The target is an archaeal Ssb-like single-stranded DNA binding protein with an OB-fold domain.

Target sequence: MNSSELKPRTAIPEIVLEIVSKAEPRKFATDKGSGKVCSCAGKDEAGEVSLSLWNEQCDQFNEGDVVKITDGWCTEYNGQLQVSTGRNGKIEKV

Starting nanobody, numbered sequentially along the chain: QVQLQESGGGLVQAGGSLRLSCAASGSGVNILVLTWYRQAPGKQREWVATMFQGFPNEYASSVEGRFTLSRDNAKNTVYLQMNSLKPEDTAVYYCNLIDKSGEYWGQGTQVTVSS

This is the structural model for those sequences.
Amino acid sequence: MNSSELKPRTAIPEIVLEIVSKAEPRKFATDKGSGKVCSCAGKDEAGEVSLSLWNEQCDQFNEGDVVKITDGWCTEYNGQLQVSTGRNGKIEKV
Amino acid sequence: QVQLQESGGGLVQAGGSLRLSCAASGSGVNILVLTWYRQAPGKQREWVATMFQGFPNEYASSVEGRFTLSRDNAKNTVYLQMNSLKPEDTAVYYCNLIDKSGEYWGQGTQVTVSS
């Protein structure tokens, strides 16, 4: 699917995005350990969408990479959609 | 610029319930990680619960089963439902937000649980 077909609170079977920007990782901690999150912008031929990277993903993917997300998740906040792997998704370079 | 305002604190008897709100205001807010902390007088700040965008919520063992996170994106608000409250839950509760633009803190809301 492409970025124009995204709907909030729905699973993403597959989407391919180019990472066009990547913010500095921000750390968090819970009793189960620490983690980090990076806010990114991704684009395809249909447009641009927010993309979040979590934990080790923050280190594995950089601006300029083309990535495929499988079984991802789409959320919405203040009219802006956001893509991530969610609980069960995967992300890889293509 | 993002601003956080906690609300919903107060005085309640043991066994009672309160719902705390953490309302975010500002342009372009995107809640990536929202964490509730609490601090009792003379003690260090303690982690309570964390909401992650797209992942399961996490709770401290002392509150799991009693406290529940939820959100209302239309209002830019995350809630902490606190049930079966105990005197040891007495504290100032703070929310912390990690948003795409930075990390932000609220000013806190007092929760007092009487026996």

All structures and effects on binding described here were computed predictions, not laboratory measurements.

## Trial 1: Leucine in CDR2

Phe55→Leu left predicted binding about the same. The binder's phenylalanine had rested against the target's Trp54, Gly86 and Arg87. Leucine kept Trp54 and Gly86 but gave up Arg87, suggesting that an aromatic ring was not essential here. The starting design remained the current lead.

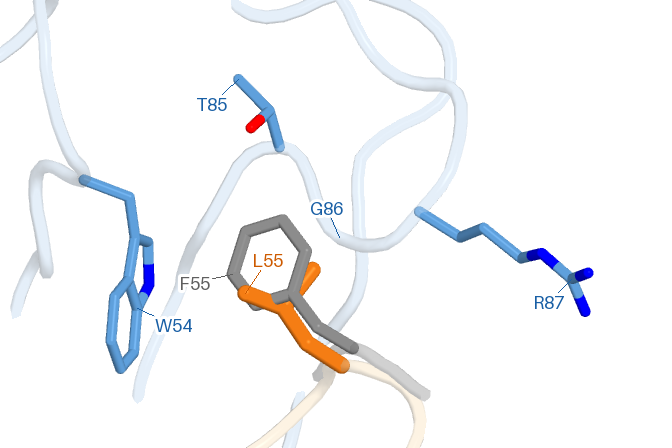
Phe55→Leu near target Trp54, Gly86 and Arg87, with the old side chain gray, the new one orange and target residues blue. Here and below, any dashes link polar atoms that lie close in one sampled model; a bond that most other predictions lack is treated as absent in the text.

## Trial 2: Neighbors in CDR2

Gln53→Thr with Gly54→Glu came out ahead in the prediction. The shorter threonine lost glutamine's hydrogen bond to target Thr75. Glycine's backbone bond to target Arg87 also went, but glutamate lay against target Trp54 and hydrogen-bonded to it and to Ser84. Adding a side chain there may have outweighed the losses. Both substitutions entered the current lead.

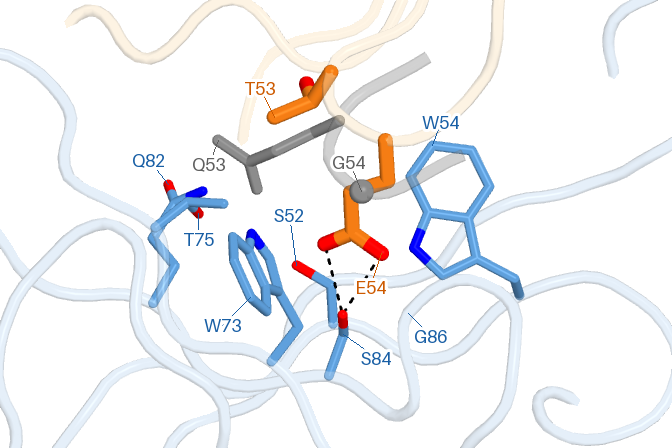
Gln53→Thr and Gly54→Glu beside target Trp54, Thr75, Gln82 and Ser84.

## Trial 3: Positions 29 and 50

Predicted binding was much weaker with Val29→Thr in CDR1 and Thr50→Met in CDR2. Threonine, like valine, only grazed target Tyr77, while methionine made fuller contact with target Phe28 and Thr30. Elsewhere, the binder's Asn73 and Asn76 lost their hydrogen bonds to target Asn78. The longer methionine may have nudged the binder out of place, though neither substitution was tested alone.

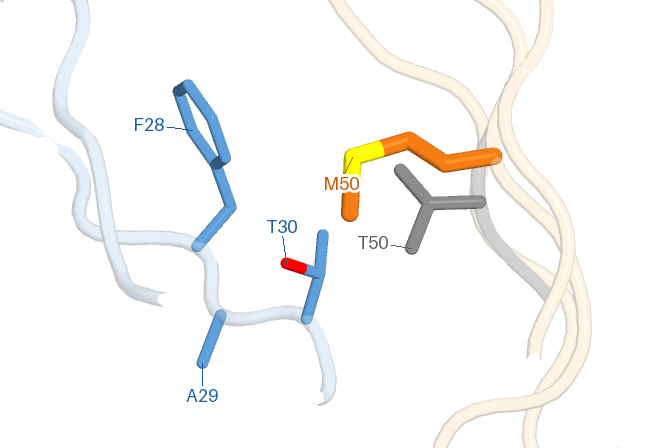
Thr50→Met next to target Phe28, Ala29 and Thr30.

## Trial 4: Positions 31 and 102

Ile31→Met in CDR1 and Gly102→Lys in CDR3 were together predicted to impair binding severely. Isoleucine had leaned on target Tyr77, and glycine had sat at the edge of target Arg26, where a lysine could bring like charges together. The variant had no reliable docked structure, so that explanation remained a guess.

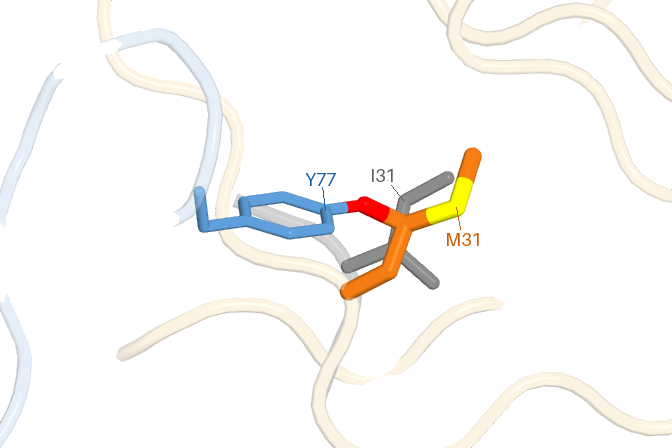
Ile31→Met beside target Tyr77.

## Trial 5: Neighbors in CDR1

Leu32→Thr plus Val33→Tyr fell far behind in the prediction. Leucine had skimmed the target's strands, and valine had nestled against target Phe28 and Trp54. A much larger tyrosine might not fit against those rings, but the variant could not be placed with confidence, leaving the cause open.

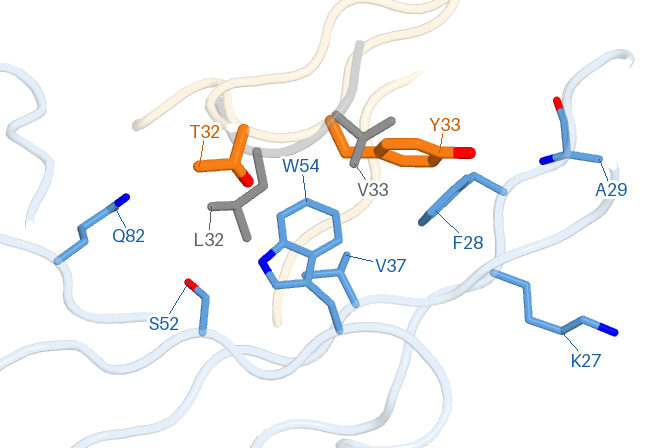
Leu32→Thr and Val33→Tyr overlaid on the current lead's pose, near target Phe28, Val37 and Trp54.

## Trial 6: Positions 54, 55 and 100

Combining Glu54→Phe and Phe55→Arg in CDR2 with Lys100→Glu in CDR3 made predicted binding far weaker. The set removed glutamate's hydrogen-bonding group and put a positive charge where the binder's Phe55 had met target Arg87, itself positive. Lys100 had made only glancing contacts. With no dependable pose, the loss could not be assigned to any one substitution.

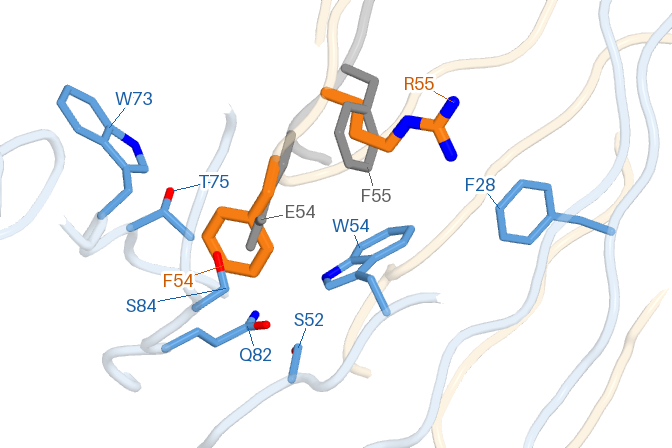
Glu54→Phe and Phe55→Arg near target Trp54, Trp73 and Ser84.

## Trial 7: Positions 29 and 52

Val29→Glu and Phe52→Leu came out behind in the prediction. Glutamate stayed at the fringe of the interface. In CDR2, phenylalanine had bridged target Phe28 and Trp54, whereas leucine reached only Phe28. The binder's Glu54 also lost its hydrogen bond to target Trp54, and the bonds to target Asn78 disappeared. A looser hold on the tryptophan may have outweighed the contacts gained elsewhere.

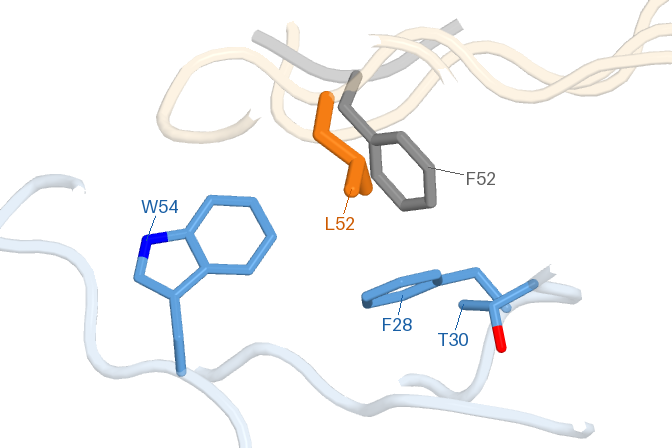
Phe52→Leu among target Phe28, Thr30 and Trp54.

## Trial 8: Glycine at position 54

Reverting Glu54→Gly was predicted to impair binding. Without a side chain, this position lost its hydrogen bonds to target Trp54 and Ser84 and merely brushed Trp73, Gly86 and Arg87. The binder's Asn76 also loosened from target Tyr77 and Asn78. This single change showed that glutamate contributed to the current lead's predicted binding.

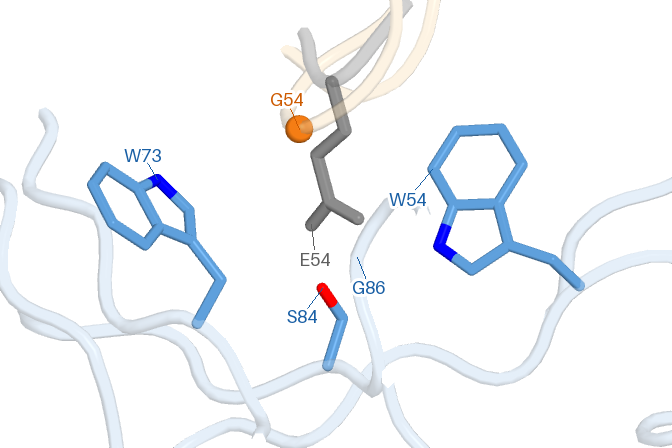
Glu54→Gly near target Trp54, Trp73, Ser84 and Gly86.

## Trial 9: Positions 53 and 54

With Thr53→Tyr and Glu54→Leu, predicted binding was weaker. Tyrosine pressed against target Trp54, Thr75 and Gln82, far more contact than threonine had made. Leucine still touched target Trp54 but could not replace glutamate's hydrogen bonds. The added bulk at 53 apparently did not compensate, or was itself unhelpful.

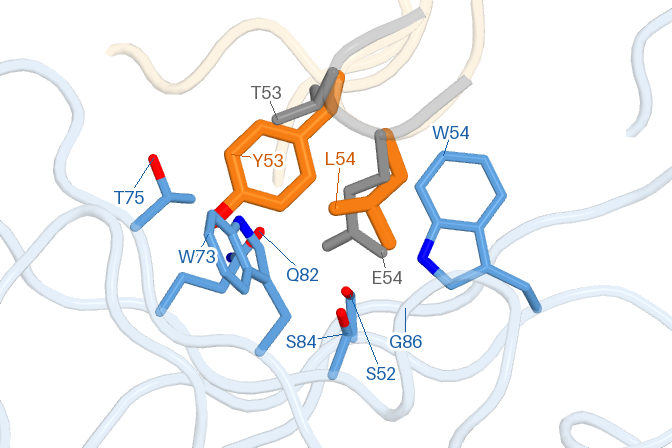
Thr53→Tyr and Glu54→Leu facing target Trp54, Thr75, Gln82 and Ser84.

## Trial 10: A change in each CDR

Asn30→Ser, Glu54→Phe and Lys100→Phe together were predicted to improve binding. Serine kept contact with target Tyr77 but lost asparagine's hydrogen bond to Gln82. Phe54 spread across target Trp54, Trp73, Thr75, Gln82, Val83 and Ser84, a patch whose tryptophans should suit a flat ring. Phe100 settled against target Ser39, Ser50, Leu51 and Gln82, where lysine had made little contact.

All three were carried into the current lead. Phe54 had also appeared in trial 6, so that setback probably depended on the accompanying substitutions.

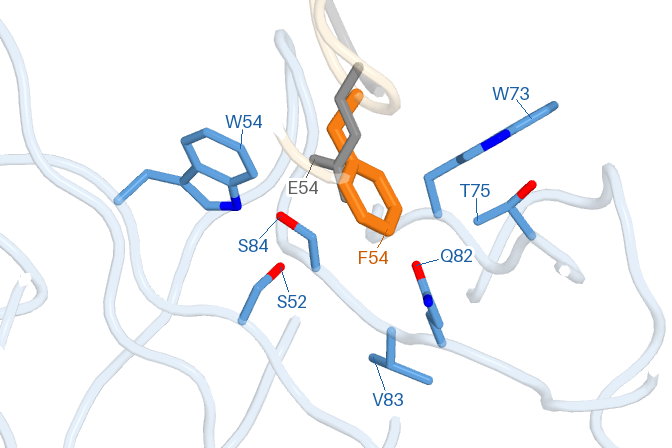
Glu54→Phe among target Trp54, Trp73, Thr75, Gln82, Val83 and Ser84.

## Trial 11: Glutamine at position 54

Phe54→Gln came out far behind in the prediction. Glutamine hydrogen-bonded to target Ser84 and the Gly86 backbone, but gave up the ring's contacts with Trp73, Thr75, Gln82 and Val83. The binder's Tyr37, Trp47 and Thr50 also lost their hold on target Ala29. Broad aromatic coverage seemed worth more here than hydrogen bonds.

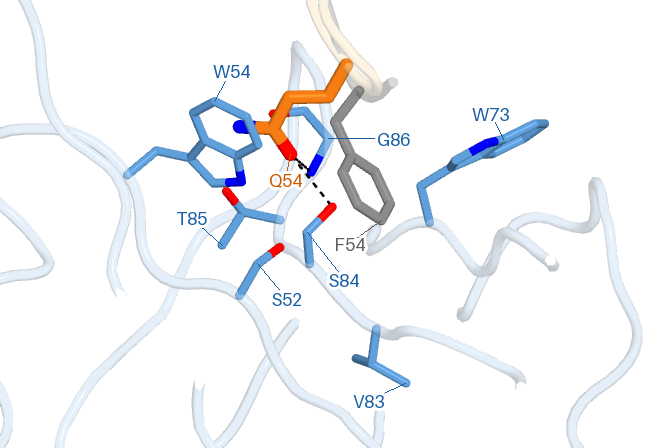
Phe54→Gln near target Trp54, Trp73, Ser84 and Gly86.

## Trial 12: Isoleucine at position 55

Predicted binding dropped sharply with Phe55→Ile. Phenylalanine had covered target Trp54, Gly86 and Arg87, and the variant yielded no trustworthy pose. Since leucine had been tolerated in an earlier background, shape may have mattered: isoleucine branches closer to the backbone and could distort this loop.

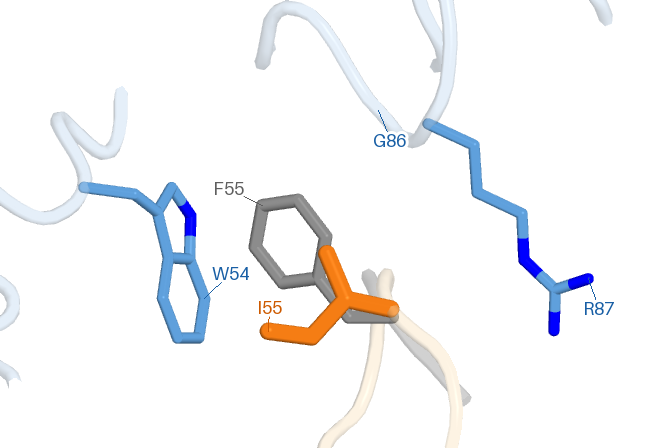
Phe55→Ile beside target Trp54, Gly86 and Arg87.

## Trial 13: Positions 30 and 54

Ser30→Val with Phe54→Glu was predicted to impair binding greatly. Valine kept contact with target Tyr77 and added Gln80. Glutamate held only target Trp73 from the ring's broad footprint, without regaining its earlier hydrogen bonds. In light of trial 11, losing phenylalanine was the likelier cause.

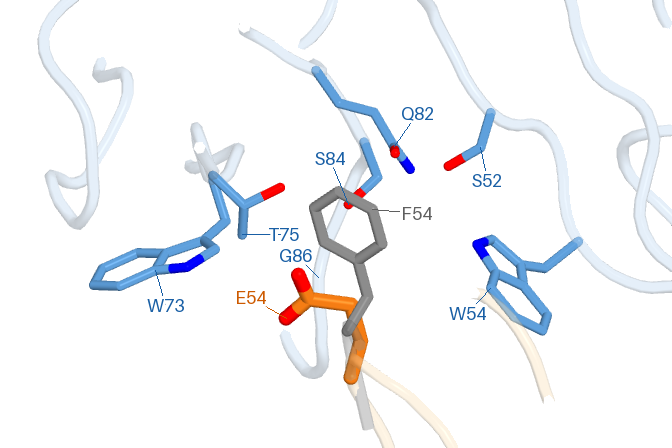
Phe54→Glu near target Trp54, Trp73, Thr75 and Ser84.

## Trial 14: Positions 31 and 52

Predicted binding was stronger with Ile31→Phe and Phe52→Pro. The new phenylalanine met target Tyr77, as isoleucine had, now pairing ring with ring. Proline retained target Trp54 but let go of Phe28, the reverse of leucine in trial 7. It may also have stiffened CDR2, though the contacts alone did not explain the gain. Both substitutions joined the current lead.

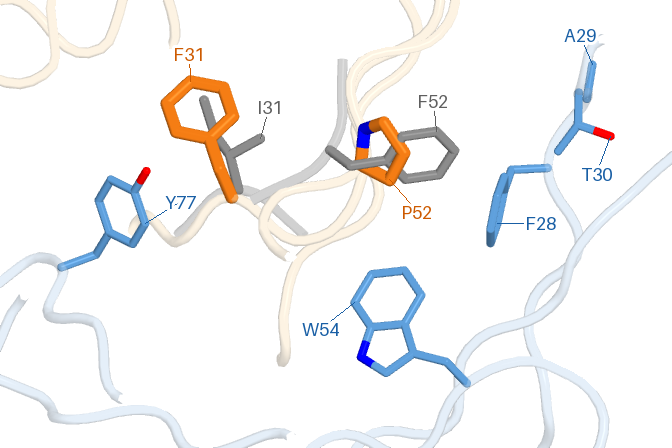
Ile31→Phe and Phe52→Pro with target Phe28, Trp54 and Tyr77.

## Trial 15: Positions 27, 31 and 50

Ser27→Gly, Phe31→Asp and Thr50→Asn landed far behind in the prediction. Glycine barely reached the target, aspartate still touched target Tyr77, and asparagine preserved threonine's hydrogen bond to the target's Ala29 backbone. The binder's Asn73 lost contact with Tyr77. These modest shifts did not account for so large a drop, although a charged aspartate is plausibly a poor partner for a tyrosine ring.

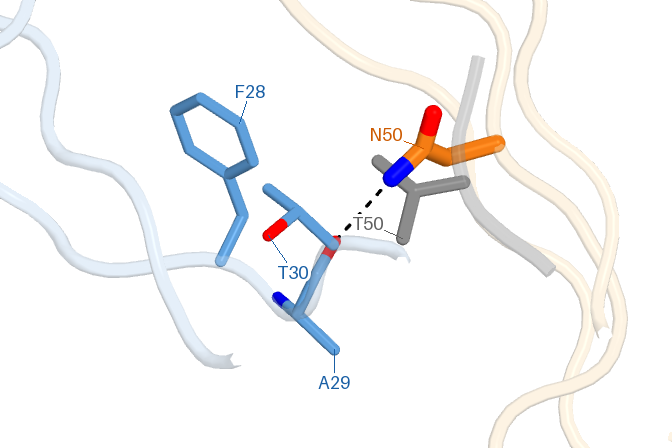
Thr50→Asn beside target Phe28, Ala29 and Thr30.

## Trial 16: Positions 30 and 55

Ser30→Lys and Phe55→Leu came out roughly level in the prediction. Lysine reached farther than serine, hydrogen-bonding to target Ser50 and Gln80, while leucine kept target Trp54 but lost Gly86 and Arg87. The effects may have cancelled, or both may have been small. The current lead was unchanged.

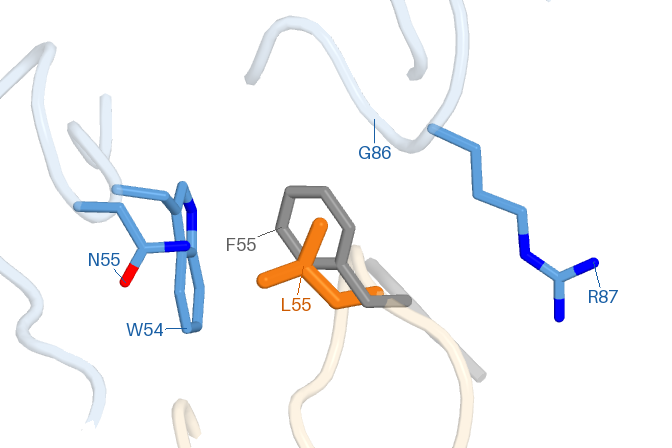
Phe55→Leu near target Trp54, Gly86 and Arg87.

## Trial 17: Asparagine in CDR3

Phe100→Asn was predicted to improve binding. Phenylalanine had lain across target Ser39, Ser50, Leu51 and Gln82, a mostly polar surface. Asparagine touched less of it but hydrogen-bonded to Ser39, suggesting that a compact polar partner suited this patch better than a hydrophobic ring. The variant became the current lead.

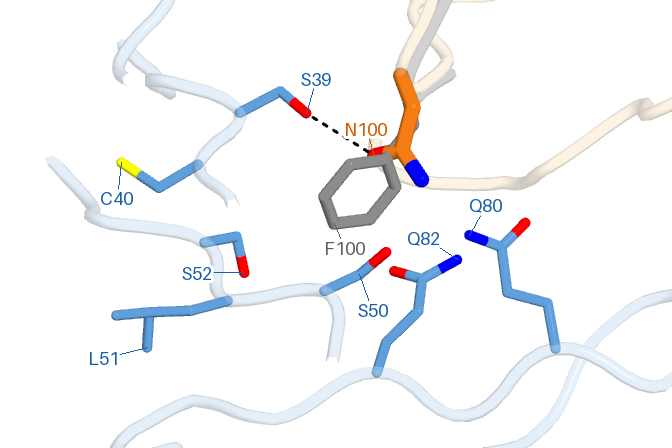
Phe100→Asn near target Ser39, Ser50, Leu51 and Gln82.

## Trial 18: Positions 52 and 54

Pro52→Asp with Phe54→Ile gave weaker predicted binding. Aspartate stayed against target Trp54, while isoleucine covered only Trp54 and Gly86 in place of the ring's wide patch. The binder's neighboring Phe55 lost its contacts with target Trp54, Gly86 and Arg87, hinting that CDR2 had shifted. New hydrogen bonds from binder Asn100 did not make up the difference.

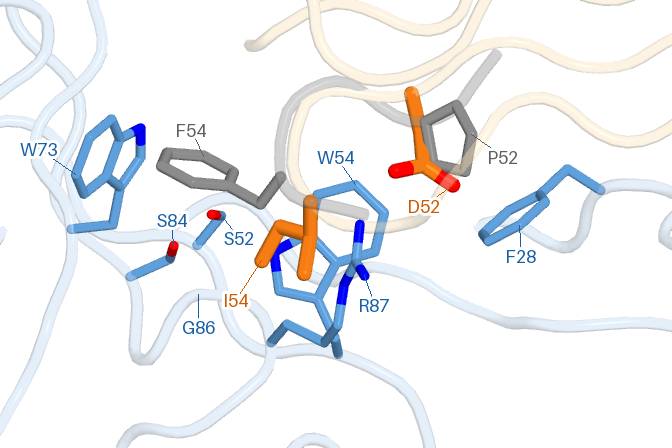
Pro52→Asp and Phe54→Ile near target Trp54, Trp73, Gly86 and Arg87.

## Trial 19: Positions 33 and 54

Val33→Met and Phe54→Tyr finished far behind in the prediction, with no convincing bound arrangement. Both enlarged side chains that had sat against target Trp54, so crowding was a possible cause. Valine had also been replaced with something larger in trial 5, but neither trial isolated that change.

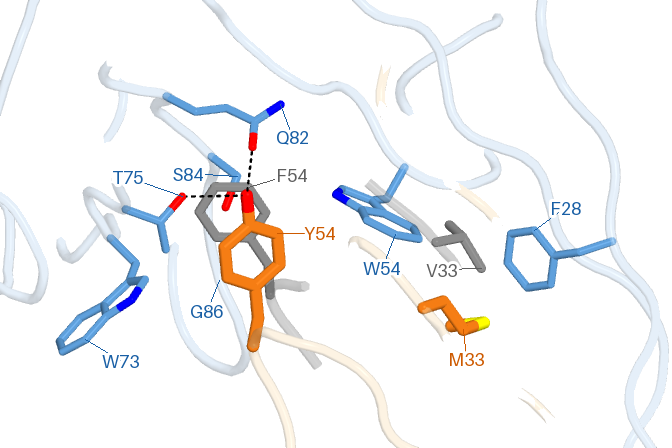
Val33→Met and Phe54→Tyr near target Phe28, Trp54 and Trp73.

## What this target wants from a binder

The best design came from trial 17 and carried Asn30→Ser, Ile31→Phe, Phe52→Pro, Gln53→Thr, Gly54→Phe and Lys100→Asn. Its interface was confidently modelled, and its predicted binding was far stronger than the starting nanobody's.

Final sequence: QVQLQESGGGLVQAGGSLRLSCAASGSGVSFLVLTWYRQAPGKQREWVATMPTFFPNEYASSVEGRFTLSRDNAKNTVYLQMNSLKPEDTAVYYCNLIDNSGEYWGQGTQVTVSS

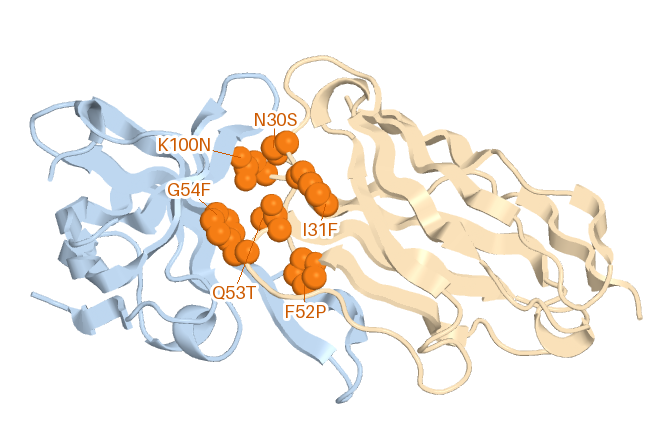
The final complex, with the target pale blue, the binder pale orange and side chains that differ from the start as orange spheres.

The predictions favored a hydrophobic cluster around target Trp54, formed by the binder's Leu32, Val33, Pro52, Phe54 and Phe55. The clearest preference was for phenylalanine at binder position 54, extending toward target Trp73 and Ser84. Position 55 accepted phenylalanine or leucine. At position 100, a small hydrogen-bonding side chain facing target Ser39 did better than a ring.

Around that core, the favored design held target Tyr77 with Val29, Phe31 and framework Asn73 and Asn76. The binder's Tyr37, Trp47, Thr50 and Glu58 lined the target's Ala29 to Asp31 stretch, and its Ile98 rested on target Arg26 and Phe28.

The predictions argued against isoleucine at binder position 55 and against trading the ring at 54 for a polar side chain. More tentatively, because these changes came with others, they disfavored larger residues at 33, replacing Thr50 or Val29, aspartate at 31, and positive charges near the target's Arg26 or Arg87. Overall, they favored matching each patch's chemistry, with rings against the target's aromatics and a polar group against its Ser39, over simply adding contacts.